Researcher: The binder covers a largely helical surface, edged by loops, on an SGNH hydrolase-type esterase domain-containing protein from Bombilactobacillus.

The target sequence is MQKIILYGDDILAGFEHGKVTAQMTQRLQKAFPQTTVINRALPGHRTTDALTHVQRDVSALDPAVVVLFFGTNDILPVNEIKPGIFTNNLAHLFAALSPAQIILVSPPYIDYHKQPARSWPRQLQFELASEHMARKYQLPYINLLKAMQAQQHPQQYLQEDGLTFNARGYDFLTHLLVPLINNCLQRTPSASVLKKAPN

The 87-residue minibinder starts as DEEEEEERIKKLKKEVKKLLKKLKKIMKKLIAKGPEGDPDFKKFRKEALKQVEDFLDDDDDDDDDIDTLEIIVKFLQKLIEKFGKML

Modelled complex:
């Protein structure tokens, strides 16, 4: 049975009101009942943390698909991670996750007025870094920041803290992920070879 | 090759300097003129400009590679567009 692994931080972990929930795992498992959805996302984690655990927590499980979603905490000013370091960390994660297919998710829209430590210039800079790396490595990509901002009121997906997702937020992200995951599970050998060239 | 990569890095650094000069001119105008009669814009401008000034004063470019420079160019272009519309 093919494995789908969620690797990321707060939102993928379904973290809300101080605890981890099955919000993302349950939605994706329901959408892909013939797969095993495994959640390896941890609240508060950054790409630097992810690098220390990726082999044990993800690669060793031989997943078919990895949903890779970091950035929400990388943006924080404490022990600052610059965009160049963020892109380098992503490149190392891509290498560690080979030969799994990777779906990269950008940092989300974050309500700056409620989350001033996650400044809007850094939100933009890290979204641009994610987009750059997705294009460079030809990865399936969700520009979550842009997708949320295209909605009339992107705050509708966020709880009162301006950061954590509500049910509509989890539904929205699931809606964006399902077609990409389906594509990865059903792709032809030619598409697989193109993205993960054997040499 | 390294020579071609070095030339691209030089070109990107020149573009970054050009965009930084343009952005600084826009920011000076915004600080000098501040929109009258719009307290939400004044508060936003103060907060946003402070964050951009902090990024501009952080001239630590330990990532002089093509990926980092291209991201910086795109970032500065977006900021110029955003703040230019506020003039």
């Amino acid at each position: 049975m093919q494995k789908i692994i969620l690797y990321g931080d707060d939102i993928l972990a379904g973290f809300e009101h101080g605890k981890v929930t099955a919000q993302m795992t349950q939605r994706l498992q329901k959408a892909f009942p013939q797969t095993t959805v495994i959640n390896r996302a941890l609240p508060g984690h950054r790409t630097t943390d992810a690098l220390t655990h990726v082999q044990r927590d993800v690669s060793a499980l031989d997943p078919a698909v990895v949903v890779l979603f970091f950035g929400t905490n990388d943006i924080l000013p404490v022990n600052e991670i610059k965009p160049g370091i963020f892109t380098n960390n992503l490149a190392h994660l891509f290498a560690a996750l080979s030969p799994a297919q990777i779906i990269l998710v950008s940092p989300p829209y974050i309500d700056y007025h409620k989350q001033p430590a996650r400044s809007w210039p850094r939100q933009l800079q890290f979204e641009l870094a994610s987009e750059h790396m997705a294009r460079k490595y030809q990865l399936p990509y969700i520009n979550l920041l842009k997708a949320m901002q295209a909605q009339q009121h992107p705050q509708q997906y966020l709880q009162e803290d301006g950061l954590t997702f509500n049910a509509r937020g989890y539904d929205f992200l699931t809606h964006l992920l399902v077609p990409l995951i389906n594509n990865c599970l059903q792709r032809t050998p030619s598409a697989s070879v193109l993205k993960k060239a054997p040499n | 090759d390294e020579e071609e990569e070095e030339e691209r890095i030089k070109k990107l650094k020149k573009e970054v300097k050009k965009l930084l000069k343009k952005l600084k001119k826009i920011m000076k105008k915004l600080i000098a003129k501040g929109p009258e009669g719009d307290p939400d814009f004044k508060k936003f401008r103060k907060e946003a400009l402070k964050q951009v000034e902090d990024f501009l004063d952080d001239d630590d470019d330990d990532d002089d590679d093509i990926d980092t420079l291209e991201i910086i160019v795109k970032f500065l272009q977006k900021l110029i567009e955003k703040f230019g519309k506020m003039l």

Modeller: Its second and third helices face that surface. Every structure and outcome here reflects a prediction of the interface rather than an experiment.

Researcher: What do the binder substitutions Ala48Ser and Gln51Glu do?

Modeller: The rank is essentially unchanged, so the start remains the baseline. Position 48 leaves target Trp120, while position 51 trades target Tyr112 and Pro121 for Arg122, perhaps an even exchange.

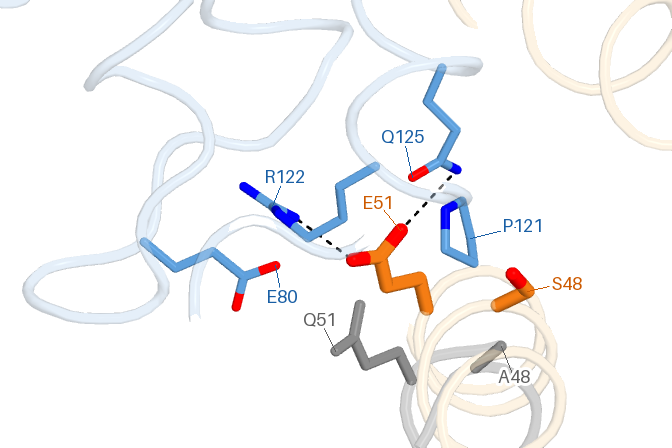
Ala48Ser and Gln51Glu near target Pro121 and Arg122, with old side chains gray, new ones orange and target residues blue. Throughout, dashed lines are the polar contacts of just the one model drawn; the text counts only contacts that most of the models share.

Researcher: And Asp40Glu with Phe44Leu?

Modeller: That variant ranks better and becomes the baseline. Leu44 keeps target Trp120 and adds Tyr112, the longer Glu40 brushes target His113, and binder Lys74 gains target Leu128. Leucine may fit this aromatic edge more comfortably, though either substitution could be responsible.

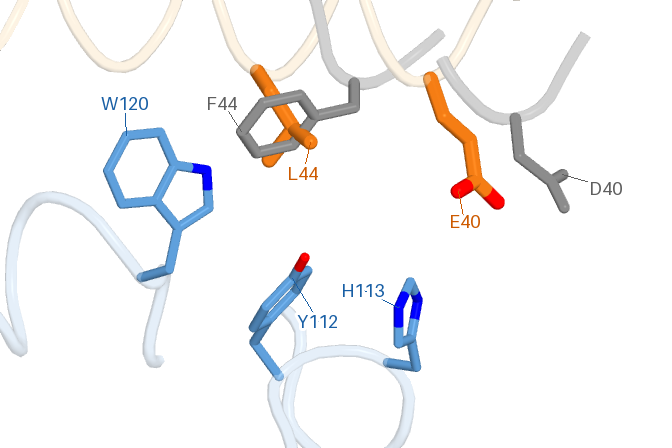
Asp40Glu and Phe44Leu beside target Tyr112, His113 and Trp120.

Researcher: What about Ile71Val and Phe75Ile?

Modeller: They rank far lower, with no reliable placement. In the baseline, Ile71 meets target Ala129 and His132, and Phe75 lies across target Pro121, Leu124, Gln125 and Leu128. Smaller side chains probably underfill this mostly nonpolar patch.

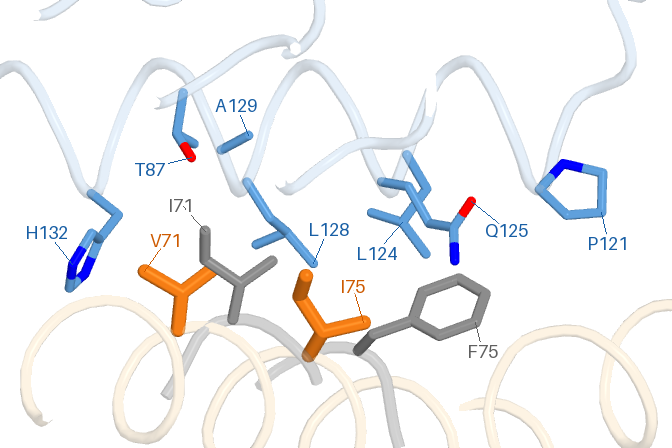
Ile71Val and Phe75Ile against target Leu124, Leu128 and His132.

Researcher: Ala48Arg with Gln51Ser?

Modeller: This pair is inferior by the score. Arg48 still touches target Trp120, but serine seems too short to replace glutamine against target Pro121 and Gln125. Binder Lys74 also loses target Leu128.

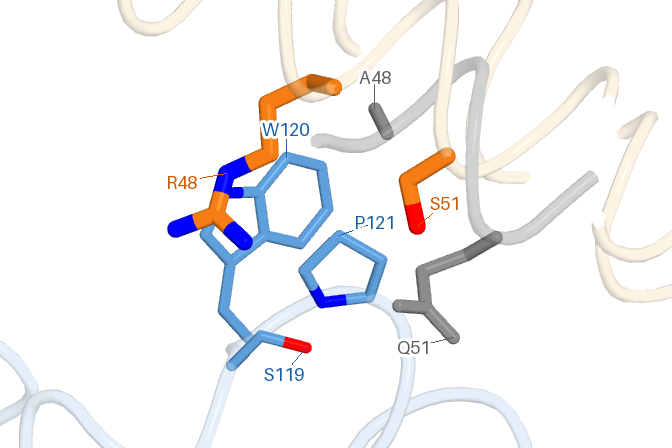
Ala48Arg and Gln51Ser near target Trp120 and Pro121.

Researcher: Suppose Gln51Glu comes with Phe83Leu.

Modeller: Predicted binding is much weaker. Leu83 loses phenylalanine's contact with target Trp120, and Glu51 only grazes target Arg122 and Gln125. Glu51 was tolerated earlier, which points toward the missing ring, although the background differed.

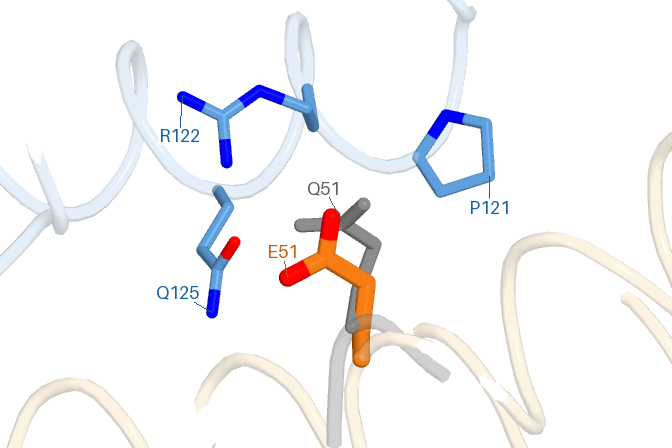
Gln51Glu near target Pro121, Arg122 and Gln125.

Researcher: How do Phe55Ala and Lys82Tyr fare?

Modeller: They rank worse. Binder position 82 touches target Trp120 with either side chain, but Ala55 cannot reach target Gln125 as phenylalanine does, a plausible cost.

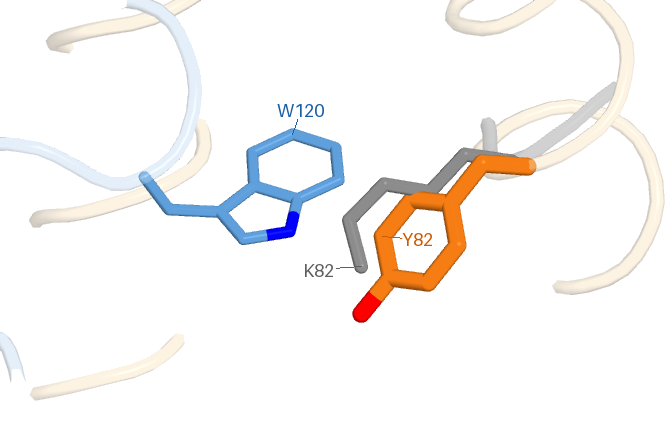
Lys82Tyr beside target Trp120.

Researcher: Asp59Glu and Phe75Val?

Modeller: The rank falls sharply, and the binder has no convincing position. Asp59 only skims target Lys82 in the baseline, so the likelier cause is valine's inability to span Phe75's patch.

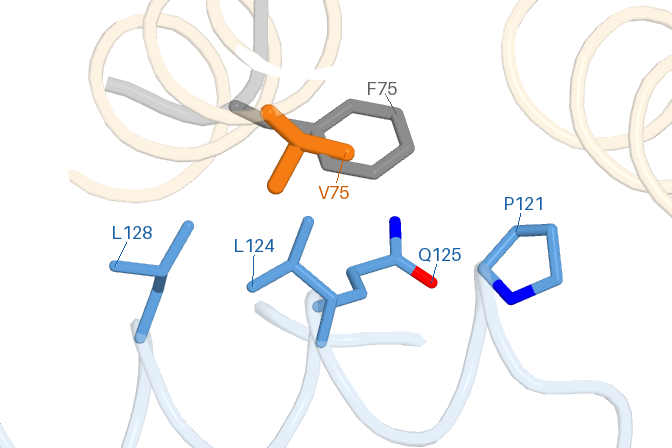
Phe75Val facing target Pro121, Leu124, Gln125 and Leu128.

Researcher: What happens with Gln51Lys and Ile71Phe?

Modeller: The variant ranks far worse, and its docking is uncertain. A ring may crowd target Ala129 and His132 where isoleucine fits, and Lys51 could bring positive charge near target Arg122.

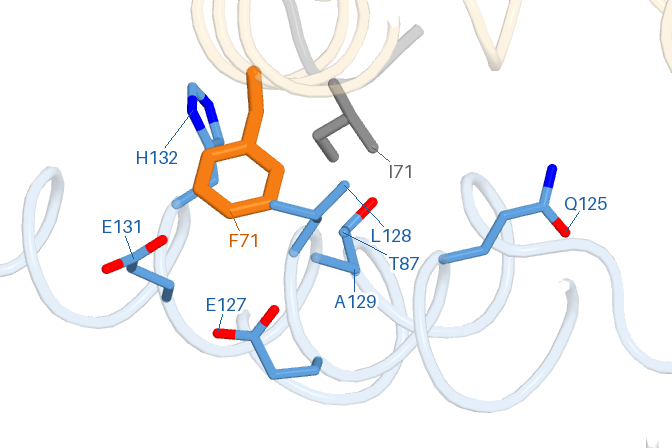
Ile71Phe among target Leu128, Ala129 and His132.

Researcher: And Glu47Ile plus Phe75Gly?

Modeller: That is far inferior by the score, with no trustworthy arrangement. Glu47 only brushes target Ser119 and Pro121 in the baseline, whereas glycine removes the whole ring at 75 and may loosen the helix.

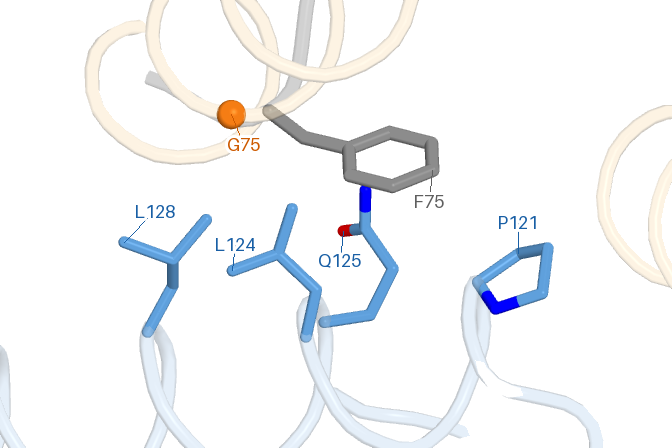
Phe75Gly opposite target Pro121, Leu124, Gln125 and Leu128.

Researcher: What of Asp54Lys and Asp59Ala?

Modeller: This variant is predicted to bind more tightly and becomes the baseline. Asp54 sat near the like-charged target Glu80, whereas Lys54 forms a salt bridge with it. Ala59 gives up a faint contact with target Lys82, and binder Glu47 gains a hydrogen bond to target Trp120. Turning repulsion into attraction probably helps, but the substitutions are not separated.

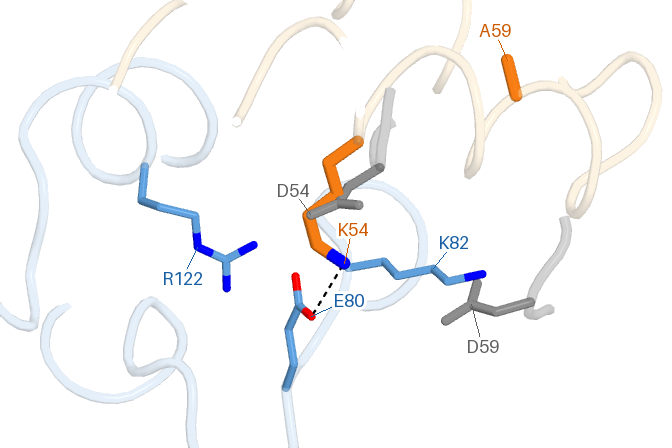
Asp54Lys and Asp59Ala near target Glu80, Lys82 and Arg122.

Researcher: Phe55Leu with Asp67Gly?

Modeller: They rank much lower. Leu55 loses target Pro83 and Gln125. Glycine forfeits Asp67's hydrogen bond to target His132 and salt bridge to target Lys136, and binder Lys54's bridge disappears too.

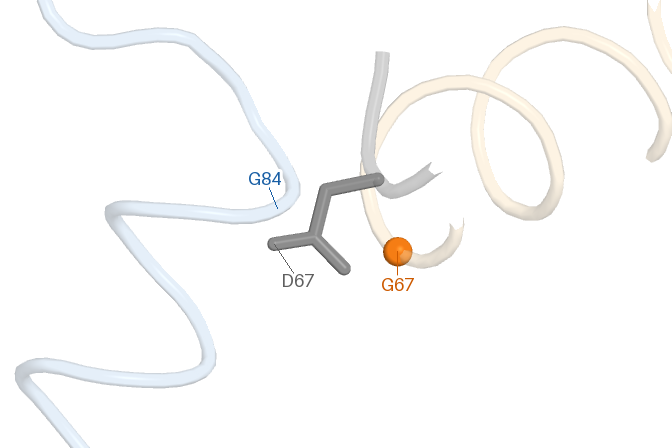
Asp67Gly near target Gly84.

Researcher: How about Asp67Ser and Glu70Leu?

Modeller: Binding is expected to be far weaker. Both positions let go of target His132, uncharged Ser67 loses the bridge to target Lys136, and the binder shifts. New contacts around target Lys82, Pro83 and Gly84 apparently do not compensate.

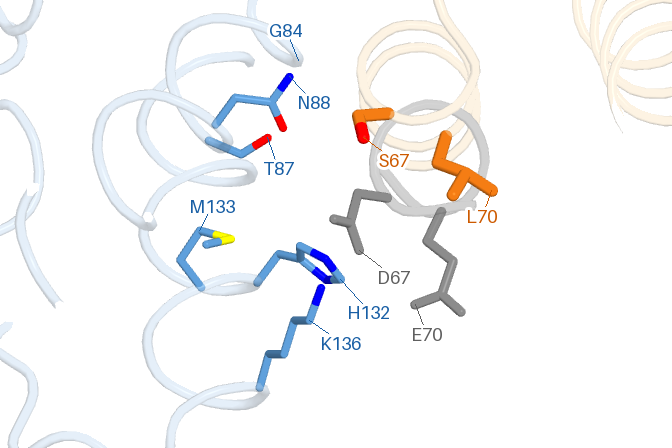
Asp67Ser and Glu70Leu with target Gly84, His132 and Lys136.

Researcher: Glu40Ala together with Ala48Met?

Modeller: The variant ranks lower. Alanine cannot make the hydrogen bond that Glu40 has with target Tyr112 in this baseline. Met48 touches target Trp120, but binder Leu44 and Glu47 lose it, perhaps displaced by the extra bulk.

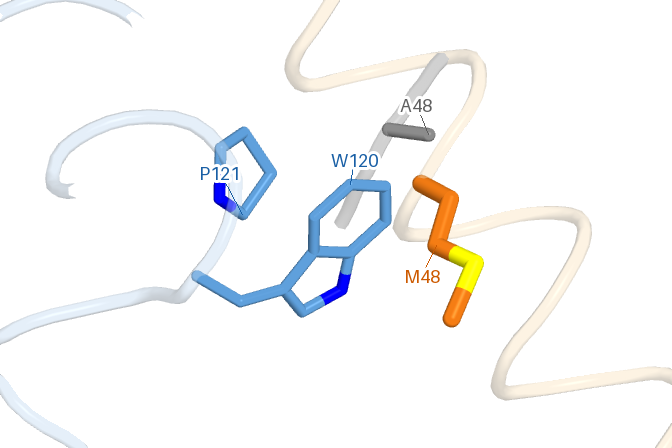
Ala48Met beside target Trp120 and Pro121.

Researcher: What do Ala48Gln and Asp67Glu give?

Modeller: A far worse rank, with no dependable binding mode. Glu67 keeps the charge, but its length may misalign it with target His132 and Lys136. Gln48 could also crowd target Trp120.

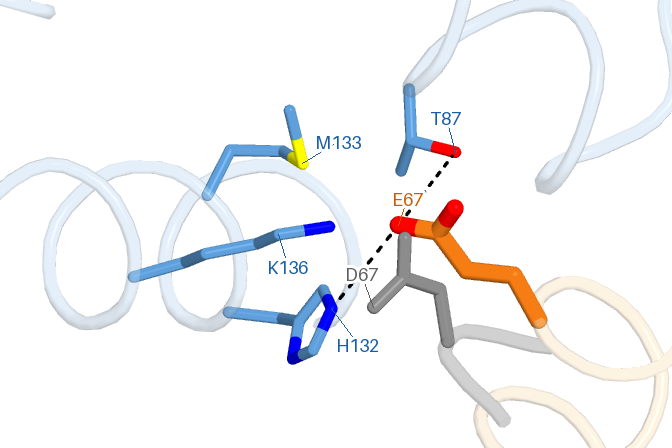
Asp67Glu near target His132, Met133 and Lys136.

Researcher: And Glu40Asn with Asp67Ala?

Modeller: By the score, they are inferior. Asn40 loses target Tyr112, and Ala67 exchanges target His132 and Lys136 for Gly84. The binder moves, gaining a salt bridge from its Asp64 to target Lys82, but the lost polar anchors seem to matter more.

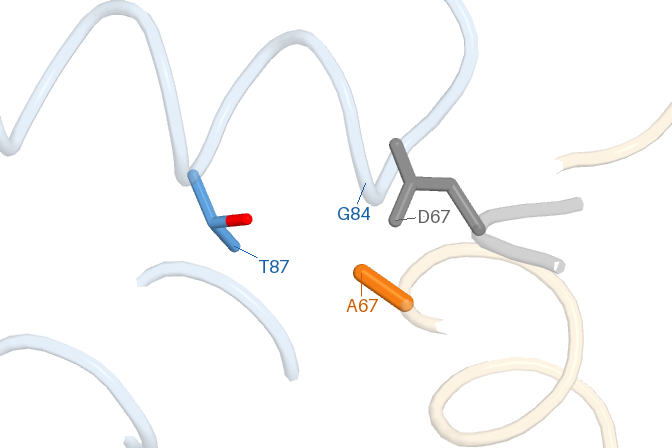
Glu40Asn's partner substitution, Asp67Ala, near target Gly84 and Thr87.

Researcher: Glu70Asp and Phe75Met?

Modeller: These rank much worse, leaving the placement unresolved. Methionine is hydrophobic but lacks phenylalanine's flat face, and the shorter Asp70 may miss target His132.

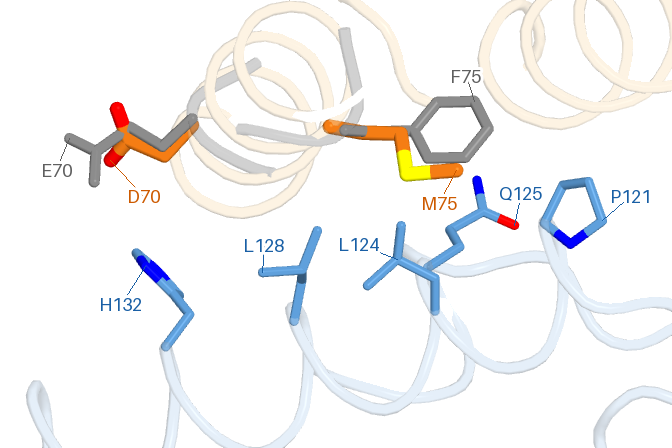
Glu70Asp and Phe75Met near target Leu124, Leu128 and His132.

Researcher: What about Glu40Asp with Phe55Trp?

Modeller: Much weaker binding is predicted. Asp40 loses the hydrogen bond to target Tyr112, Trp55 leaves target Pro83 and Gln125, and binder Leu44 and Glu47 lose target Trp120. Aspartate may be too short, and tryptophan too large to settle.

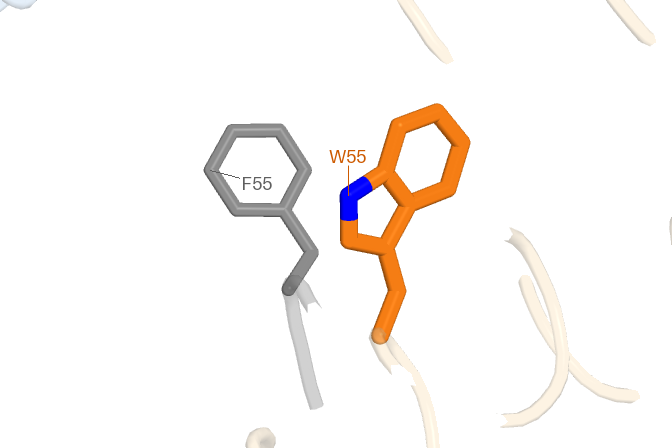
Phe55Trp, with no target residue close enough to be drawn.

Researcher: Which design is best overall?

Modeller: The one carrying Asp40Glu, Phe44Leu, Asp54Lys and Asp59Ala. It ranks far higher than the start, with a confidently predicted interface.

Its sequence is DEEEEEERIKKLKKEVKKLLKKLKKIMKKLIAKGPEGDPEFKKLRKEALKQVEKFLDDADDDDDDIDTLEIIVKFLQKLIEKFGKML

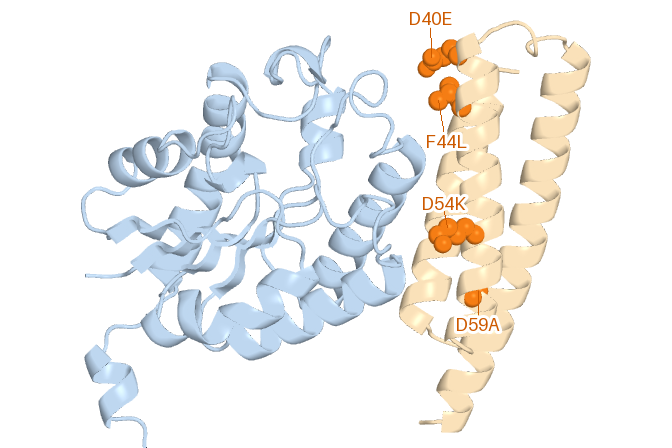
The final complex, with the target pale blue, the binder pale orange and side chains that differ from the start as orange spheres.

Researcher: So what does this target want from a binder?

Modeller: The predictions favor a closely fitted nonpolar center. Binder Phe75 covers target Pro121, Leu124, Gln125 and Leu128, with binder Ile71 alongside and Phe55 against target Pro83 and Gln125. Binder Leu44, a small Ala48, Leu79 and Phe83 gather around target Trp120.

At the rim, they favor polar partners of suitable charge and reach: binder Glu40 for target Tyr112, Glu47 for Trp120, Lys54 for Glu80, Asp58 and Asp61 for Lys82, and Asp67 for His132 and Lys136.

They disfavor replacing the binder's Phe55, Ile71, Phe75 or Asp67, enlarging its Ala48, shortening its Glu40, or placing an acid beside target Glu80. Since the substitutions all come in pairs, each single-position preference remains an inference.